The target was a galectin from Necator americanus.

Target sequence: MIGAGVGMGPSPVLYNSATPAGLRFAGFENGKRLRLVLIPLPEGNKFAVNFRTPYDIAFHFNPRFDEDCVVSNSTRNGGWLNEERTNNPFQVGKVYTVEFVSNYGQIQVLLNGVPFTTFAERLPGHDINSVEVEGGVHVHSAHVF

Starting binder sequence: QSFYDRLEEEVRAEAEKMTLEEAAAKRAELEEELVAAIADKGTSKEEQEIRLQIIDIQFQVIIDAYAKAMKEQREFLASQ

All structures and effects described here were computed, by comparing predicted interfaces, and none was measured.

The first mutant carried isoleucine in place of Phe59, a residue on the binder's third helix that rested against the target's Val37. Predicted affinity fell, and the starting design remained the template. Isoleucine only grazed Val37, and new hydrogen bonds from binder Arg27 to target Thr97 and Asn112 did not make up for it. The shorter, branched side chain probably could not cover the valine as the ring had.

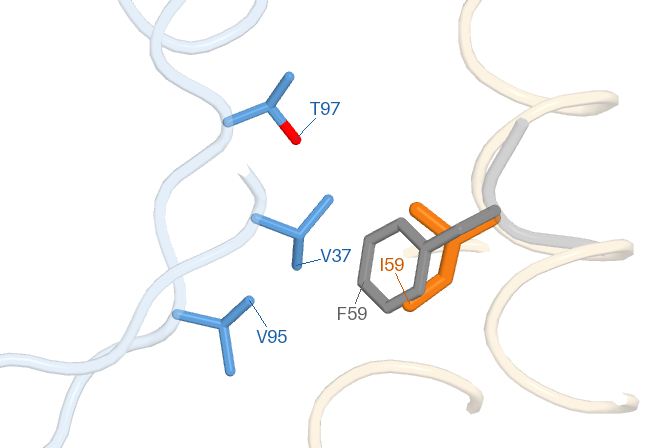
Isoleucine in place of Phe59 near target Val37, Val95 and Thr97, with the old side chain in gray, the new one in orange and the target's residues in blue. The close-ups each come from a single predicted structure, whose polar contacts are dashed; only those that persist from model to model count as bonds in the text.

Glutamine was then put in place of Leu52, also on the third helix, which lay against target Tyr15 and His140 and made a backbone hydrogen bond with the latter. This change was expected to hurt considerably and was dropped. Glutamine kept the interactions with His140 but lost Tyr15. A polar amide is costly to bury, and it was likely a poor substitute for a hydrocarbon beside these rings.

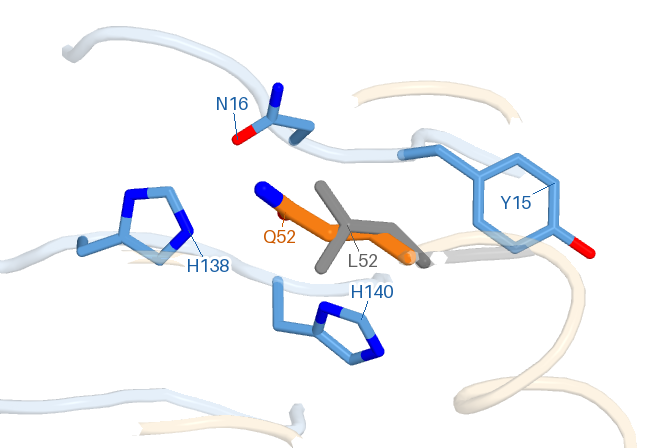
Glutamine in place of Leu52, with target Tyr15, Asn16, His138 and His140.

On the second helix, leucine was tried in place of Ile38, which just brushed the target's Ile39 and His138. Predicted affinity held about level, so the template kept isoleucine. Leucine settled against His138, while binder Phe59 traded target Val37 for Val95. The exchange of one aliphatic isomer for another seemed to rearrange contacts without net benefit.

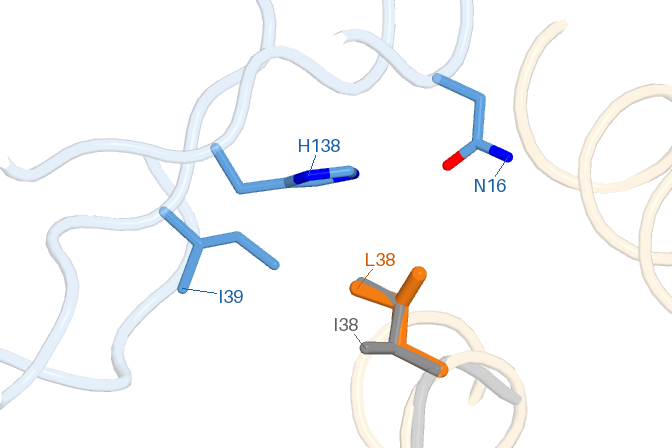
Leucine in place of Ile38, with target Asn16, Ile39 and His138.

The next mutant had alanine in place of Gln60, a third-helix residue that hydrogen-bonded to target Arg35 and leaned on His143. Predicted affinity fell steeply, and the change was discarded. Alanine made only faint contact with Arg35, and the binder shifted on the target. A methyl group has neither the reach nor the hydrogen-bonding ability of glutamine, which may have helped hold the helix in register across the target's strands.

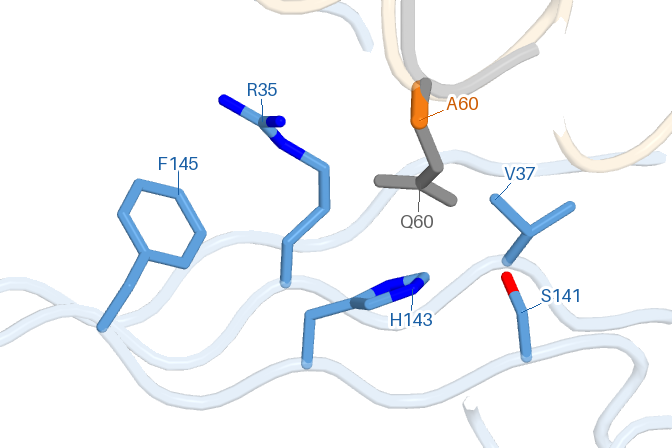
Alanine in place of Gln60, with target Arg35, Val37, Ser141, His143 and Phe145.

One turn farther along, leucine was put in place of Ile63, which sat against the target's Arg35 and Thr97. The model expected this to hurt badly, and it was not kept. Leucine touched the same residues, so the contacts did not explain the loss. The different branching may have fitted the surface less closely.

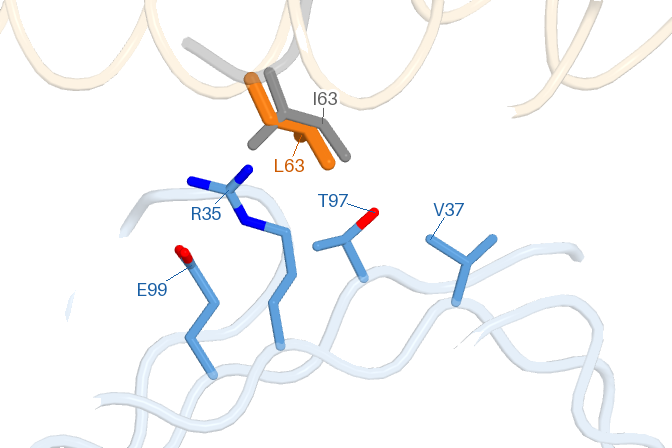
Leucine in place of Ile63, with target Arg35, Val37, Thr97 and Glu99.

Another mutant had tyrosine in place of Ile63, at the same site over target Arg35 and Thr97. Predicted affinity rose, and this became the template. Tyrosine retained both neighbors, extended to Glu99 and Asn112, and hydrogen-bonded to Glu99 and the backbone of Gly113. Binder Arg74 also gained a hydrogen bond to that glycine's backbone. The likely advantage was a broad, rigid ring that covered the strand surface while delivering a hydroxyl to polar groups beyond the reach of isoleucine or leucine.

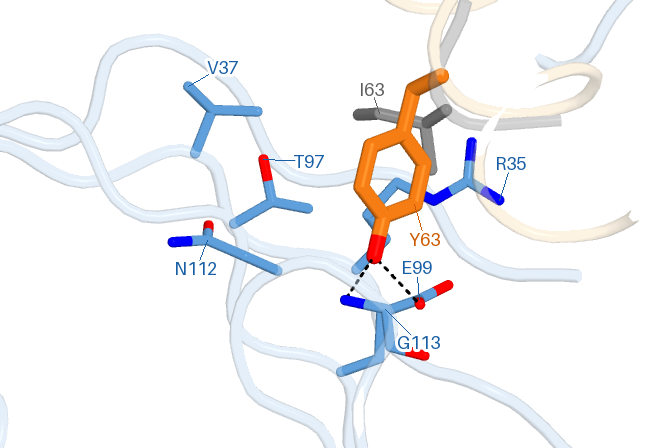
Tyrosine in place of Ile63, with target Arg35, Val37, Thr97, Glu99, Asn112 and Gly113.

On the first helix, glutamate was introduced in place of Asp5, which made glancing contact with Gly7 in the target's N-terminal loop. The change was expected to help, and it joined Tyr63 in the template. Glutamate lay against both Gly7 and Met8. Since the charge was unchanged, the gain probably came from the reach of the extra methylene, and perhaps from glutamate's greater preference for helices.

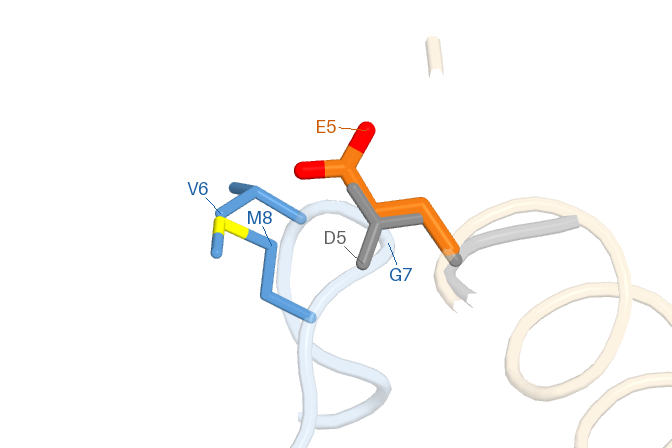
Glutamate in place of Asp5, with target Val6, Gly7 and Met8.

Tryptophan was next tested in place of Met70, a third-helix residue in light contact with target Gly113 and Val114. A large fall in predicted affinity followed, leaving the template as it was. The indole merely skimmed Gly113. Although binder Tyr63 moved against that glycine, hydrogen bonds were lost from binder Gln60 to target Ser141, and from binder Tyr66 and Arg74 to the backbones of target Asn112 and Gly113. The bulky ring may have disturbed the close approach of the helix to this loop.

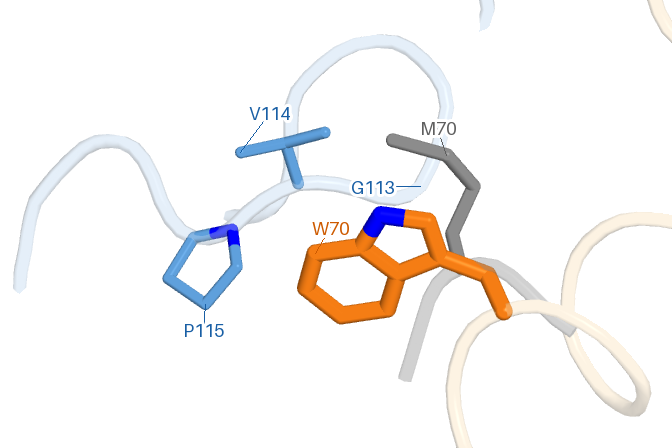
Tryptophan in place of Met70, with target Gly113, Val114 and Pro115.

The following mutant bore asparagine in place of Leu52, which in this template nestled against target Tyr15, Asn16 and His140 and made a backbone hydrogen bond with Tyr15. Predicted affinity fell, and leucine stayed. Asparagine was left with only a hydrogen bond to His140, and binder Glu49 lost its hold on Tyr15 and Asn16. New contacts from binder Ile38 to His138 and Asp56 to Tyr15 did not compensate. Both amides tried here had given up Tyr15, suggesting that nonpolar coverage mattered more than a polar link to the histidine.

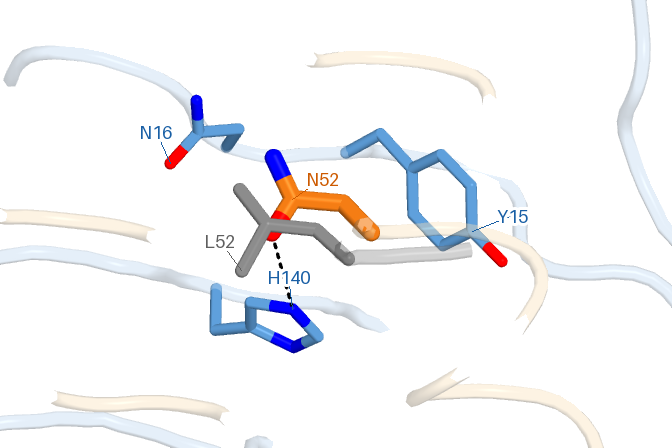
Asparagine in place of Leu52, with target Tyr15, Asn16 and His140.

Phenylalanine was placed on the second helix instead of Arg27, which by now only grazed the target's Asn112. This was expected to hurt severely and was set aside. The ring scarcely reached target Thr97, and although binder Phe59 gained contact with Val95, Tyr66 lost its hydrogen bond to the Asn112 backbone. Arginine's slight contact hardly accounted for so large an effect, though a flexible, charged side chain may have suited this polar edge better than an exposed ring.

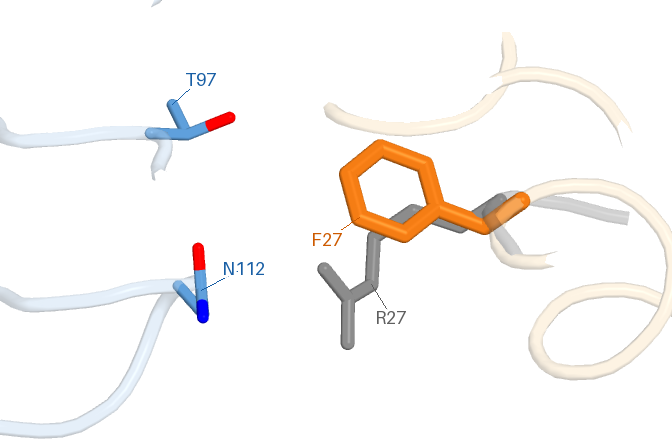
Phenylalanine in place of Arg27, with target Thr97 and Asn112.

A turn away, lysine in place of Glu31 reversed the charge of a residue that rested on target Val95. Predicted affinity dropped sharply, and the change was not adopted. Lysine still met Val95, and binder Arg27 and Tyr63 gained interactions with target Asn112 and Gly113, respectively. However, the backbone hydrogen bonds linking binder Leu52 to Tyr15 and Tyr66 to Asn112 disappeared. With the local contact preserved, the charge was a plausible cause.

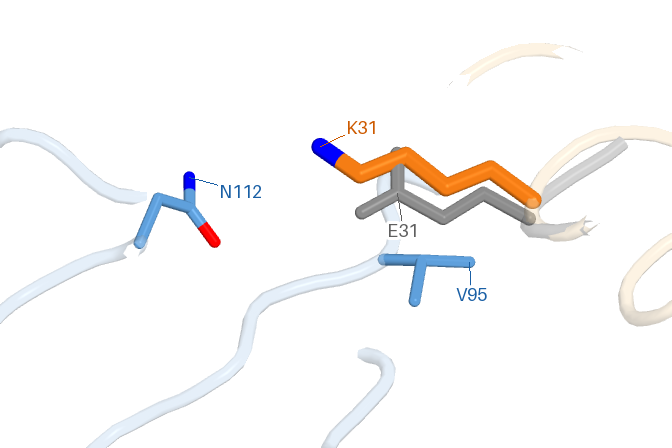
Lysine in place of Glu31, with target Val95 and Asn112.

Asparagine in place of Glu31 put a shorter, neutral side chain at the same spot beside target Val95. It was expected to hurt, though less than lysine, and glutamate was retained. The Val95 contact again survived, binder Arg27 and Tyr63 made the same gains, and Tyr66 again lost its bond to target Asn112. The order of acidic, then neutral, then basic suggested a preference for negative charge. No charged target partner was evident, so glutamate may instead have steadied Arg27 within the binder's own helix.

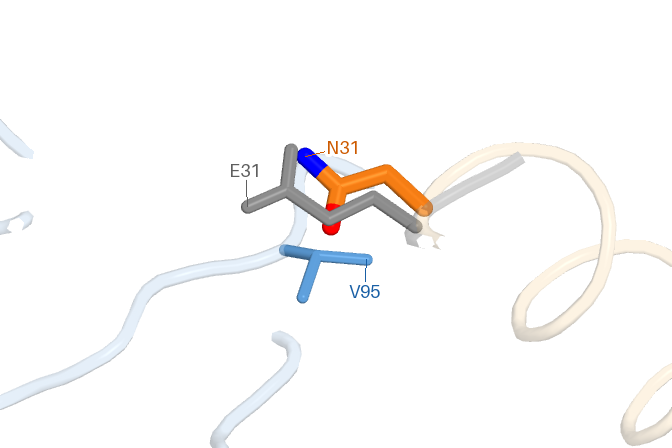
Asparagine in place of Glu31, with target Val95.

Leucine in place of Ile38 was revisited on the current template, where isoleucine still lay at the fringe of target Ile39 and His138. Predicted affinity was essentially unchanged, and so was the template. Leucine again made closer contact with His138, while binder Tyr66 gained contact with target Asn112 and Glu49 drew back from Asn16. This peripheral position appeared to accept either isomer.

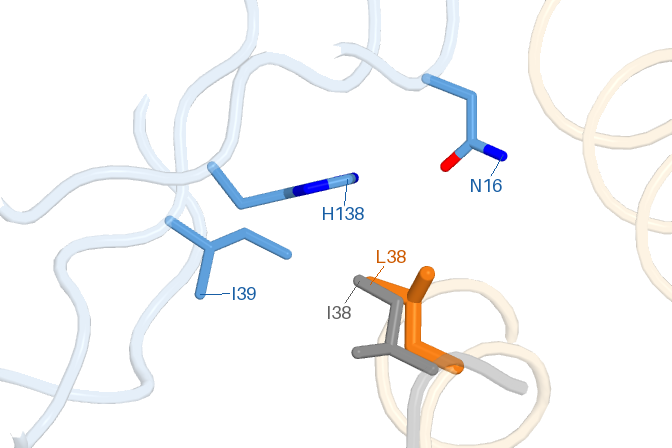
Leucine in place of Ile38 on the later template, with target Asn16, Ile39 and His138.

Isoleucine in place of Phe59 was also repeated, with the ring still seated on target Val37. Predicted affinity declined, and phenylalanine was kept. Isoleucine again fell short of a firm contact with the valine. Binder Tyr63 gained contact with Gly113, but Glu49 slipped from Asn16, and the backbone hydrogen bonds of Leu52 with Tyr15 and Tyr66 with Asn112 were lost. The same result on both templates suggested that this site needed the ring's size and shape as well as its hydrophobicity.

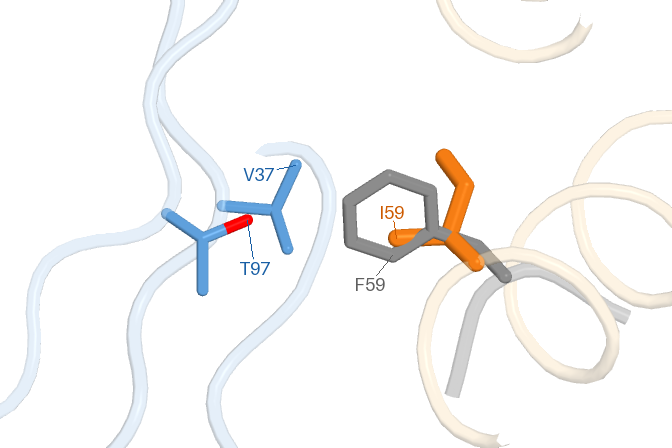
Isoleucine in place of Phe59 on the later template, with target Val37 and Thr97.

Lysine was then tried in place of Tyr63, which spanned target Arg35, Thr97, Glu99 and Asn112 and hydrogen-bonded to Glu99 and the Gly113 backbone. The change was expected to hurt greatly and was rejected. The model could not place this binder reliably, so no new contacts could be read. Lysine might in principle have paired with Glu99, but it lacked the ring's broad surface and may have brought a positive charge too near Arg35.

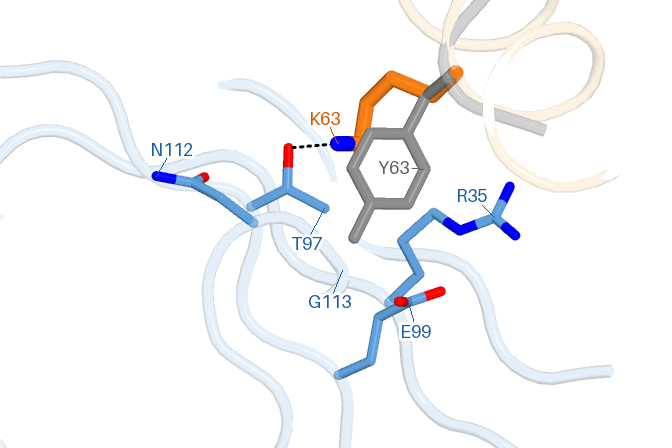
Lysine in place of Tyr63, with target Arg35, Thr97, Glu99, Asn112 and Gly113.

Near the start of the third helix, phenylalanine was put in place of Glu49, which touched and hydrogen-bonded to target Asn16 and made a backbone hydrogen bond with Tyr15. Predicted affinity stayed about the same, and the template kept glutamate. Phenylalanine preserved the backbone bond and lay against Tyr15, but gave up Asn16. The aromatic contact apparently just balanced the polar one it replaced.

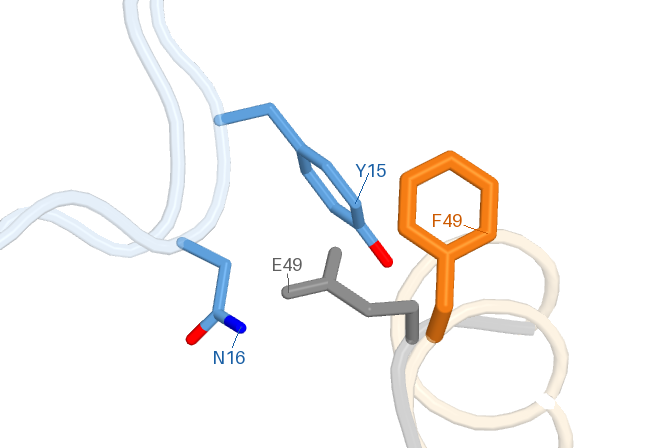
Phenylalanine in place of Glu49, with target Tyr15 and Asn16.

The best design overall carried tyrosine in place of Ile63 and glutamate in place of Asp5. Its predicted affinity was far above that of the starting design, and its interface was modelled with confidence.

Final binder sequence: QSFYERLEEEVRAEAEKMTLEEAAAKRAELEEELVAAIADKGTSKEEQEIRLQIIDIQFQVIYDAYAKAMKEQREFLASQ

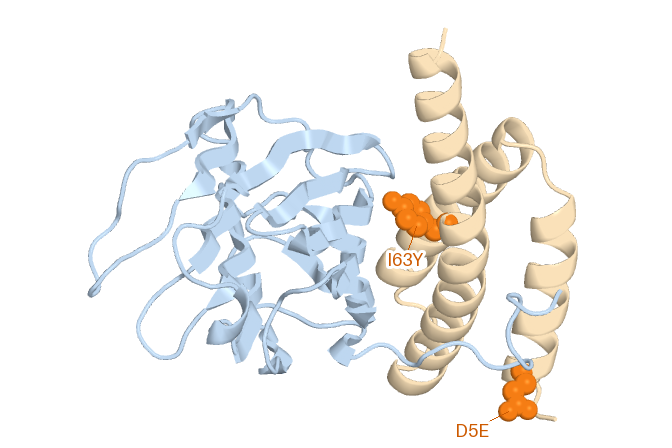
The final complex, with the target in pale blue, the binder in pale orange and the side chains that differ from the start as orange spheres.

For this target, the predictions favored a helix laid across the strands, with well-fitted side chains along one face. On the binder, these were leucine at 52 against target Tyr15 and His140, phenylalanine at 59 over Val37, glutamine at 60 bonding to Arg35 and Ser141, and tyrosine at 63 reaching Glu99 and the Gly113 backbone. Glutamate was preferred at 5, against the target's N-terminal loop, and at 31, beside Val95. Other modelled contacts were never tested by substitution: binder Asp56 with Ser141 and His143, Asp64 in a salt bridge with Arg35, Leu34 against Ile39, Val95 and His140, Gln53 with Tyr15, Glu8 with Met8 and Gly9, and Tyr66 and Arg74 with the backbone of Asn112 and Gly113.

Binder positions 38 and 49 tolerated the alternatives tried. The predictions disfavored amides at 52, isoleucine at 59, alanine at 60, leucine or lysine at 63, and lysine or asparagine at 31. They also weighed heavily against phenylalanine at 27 and tryptophan at 70, where light contact with the target had not meant room for an aromatic ring.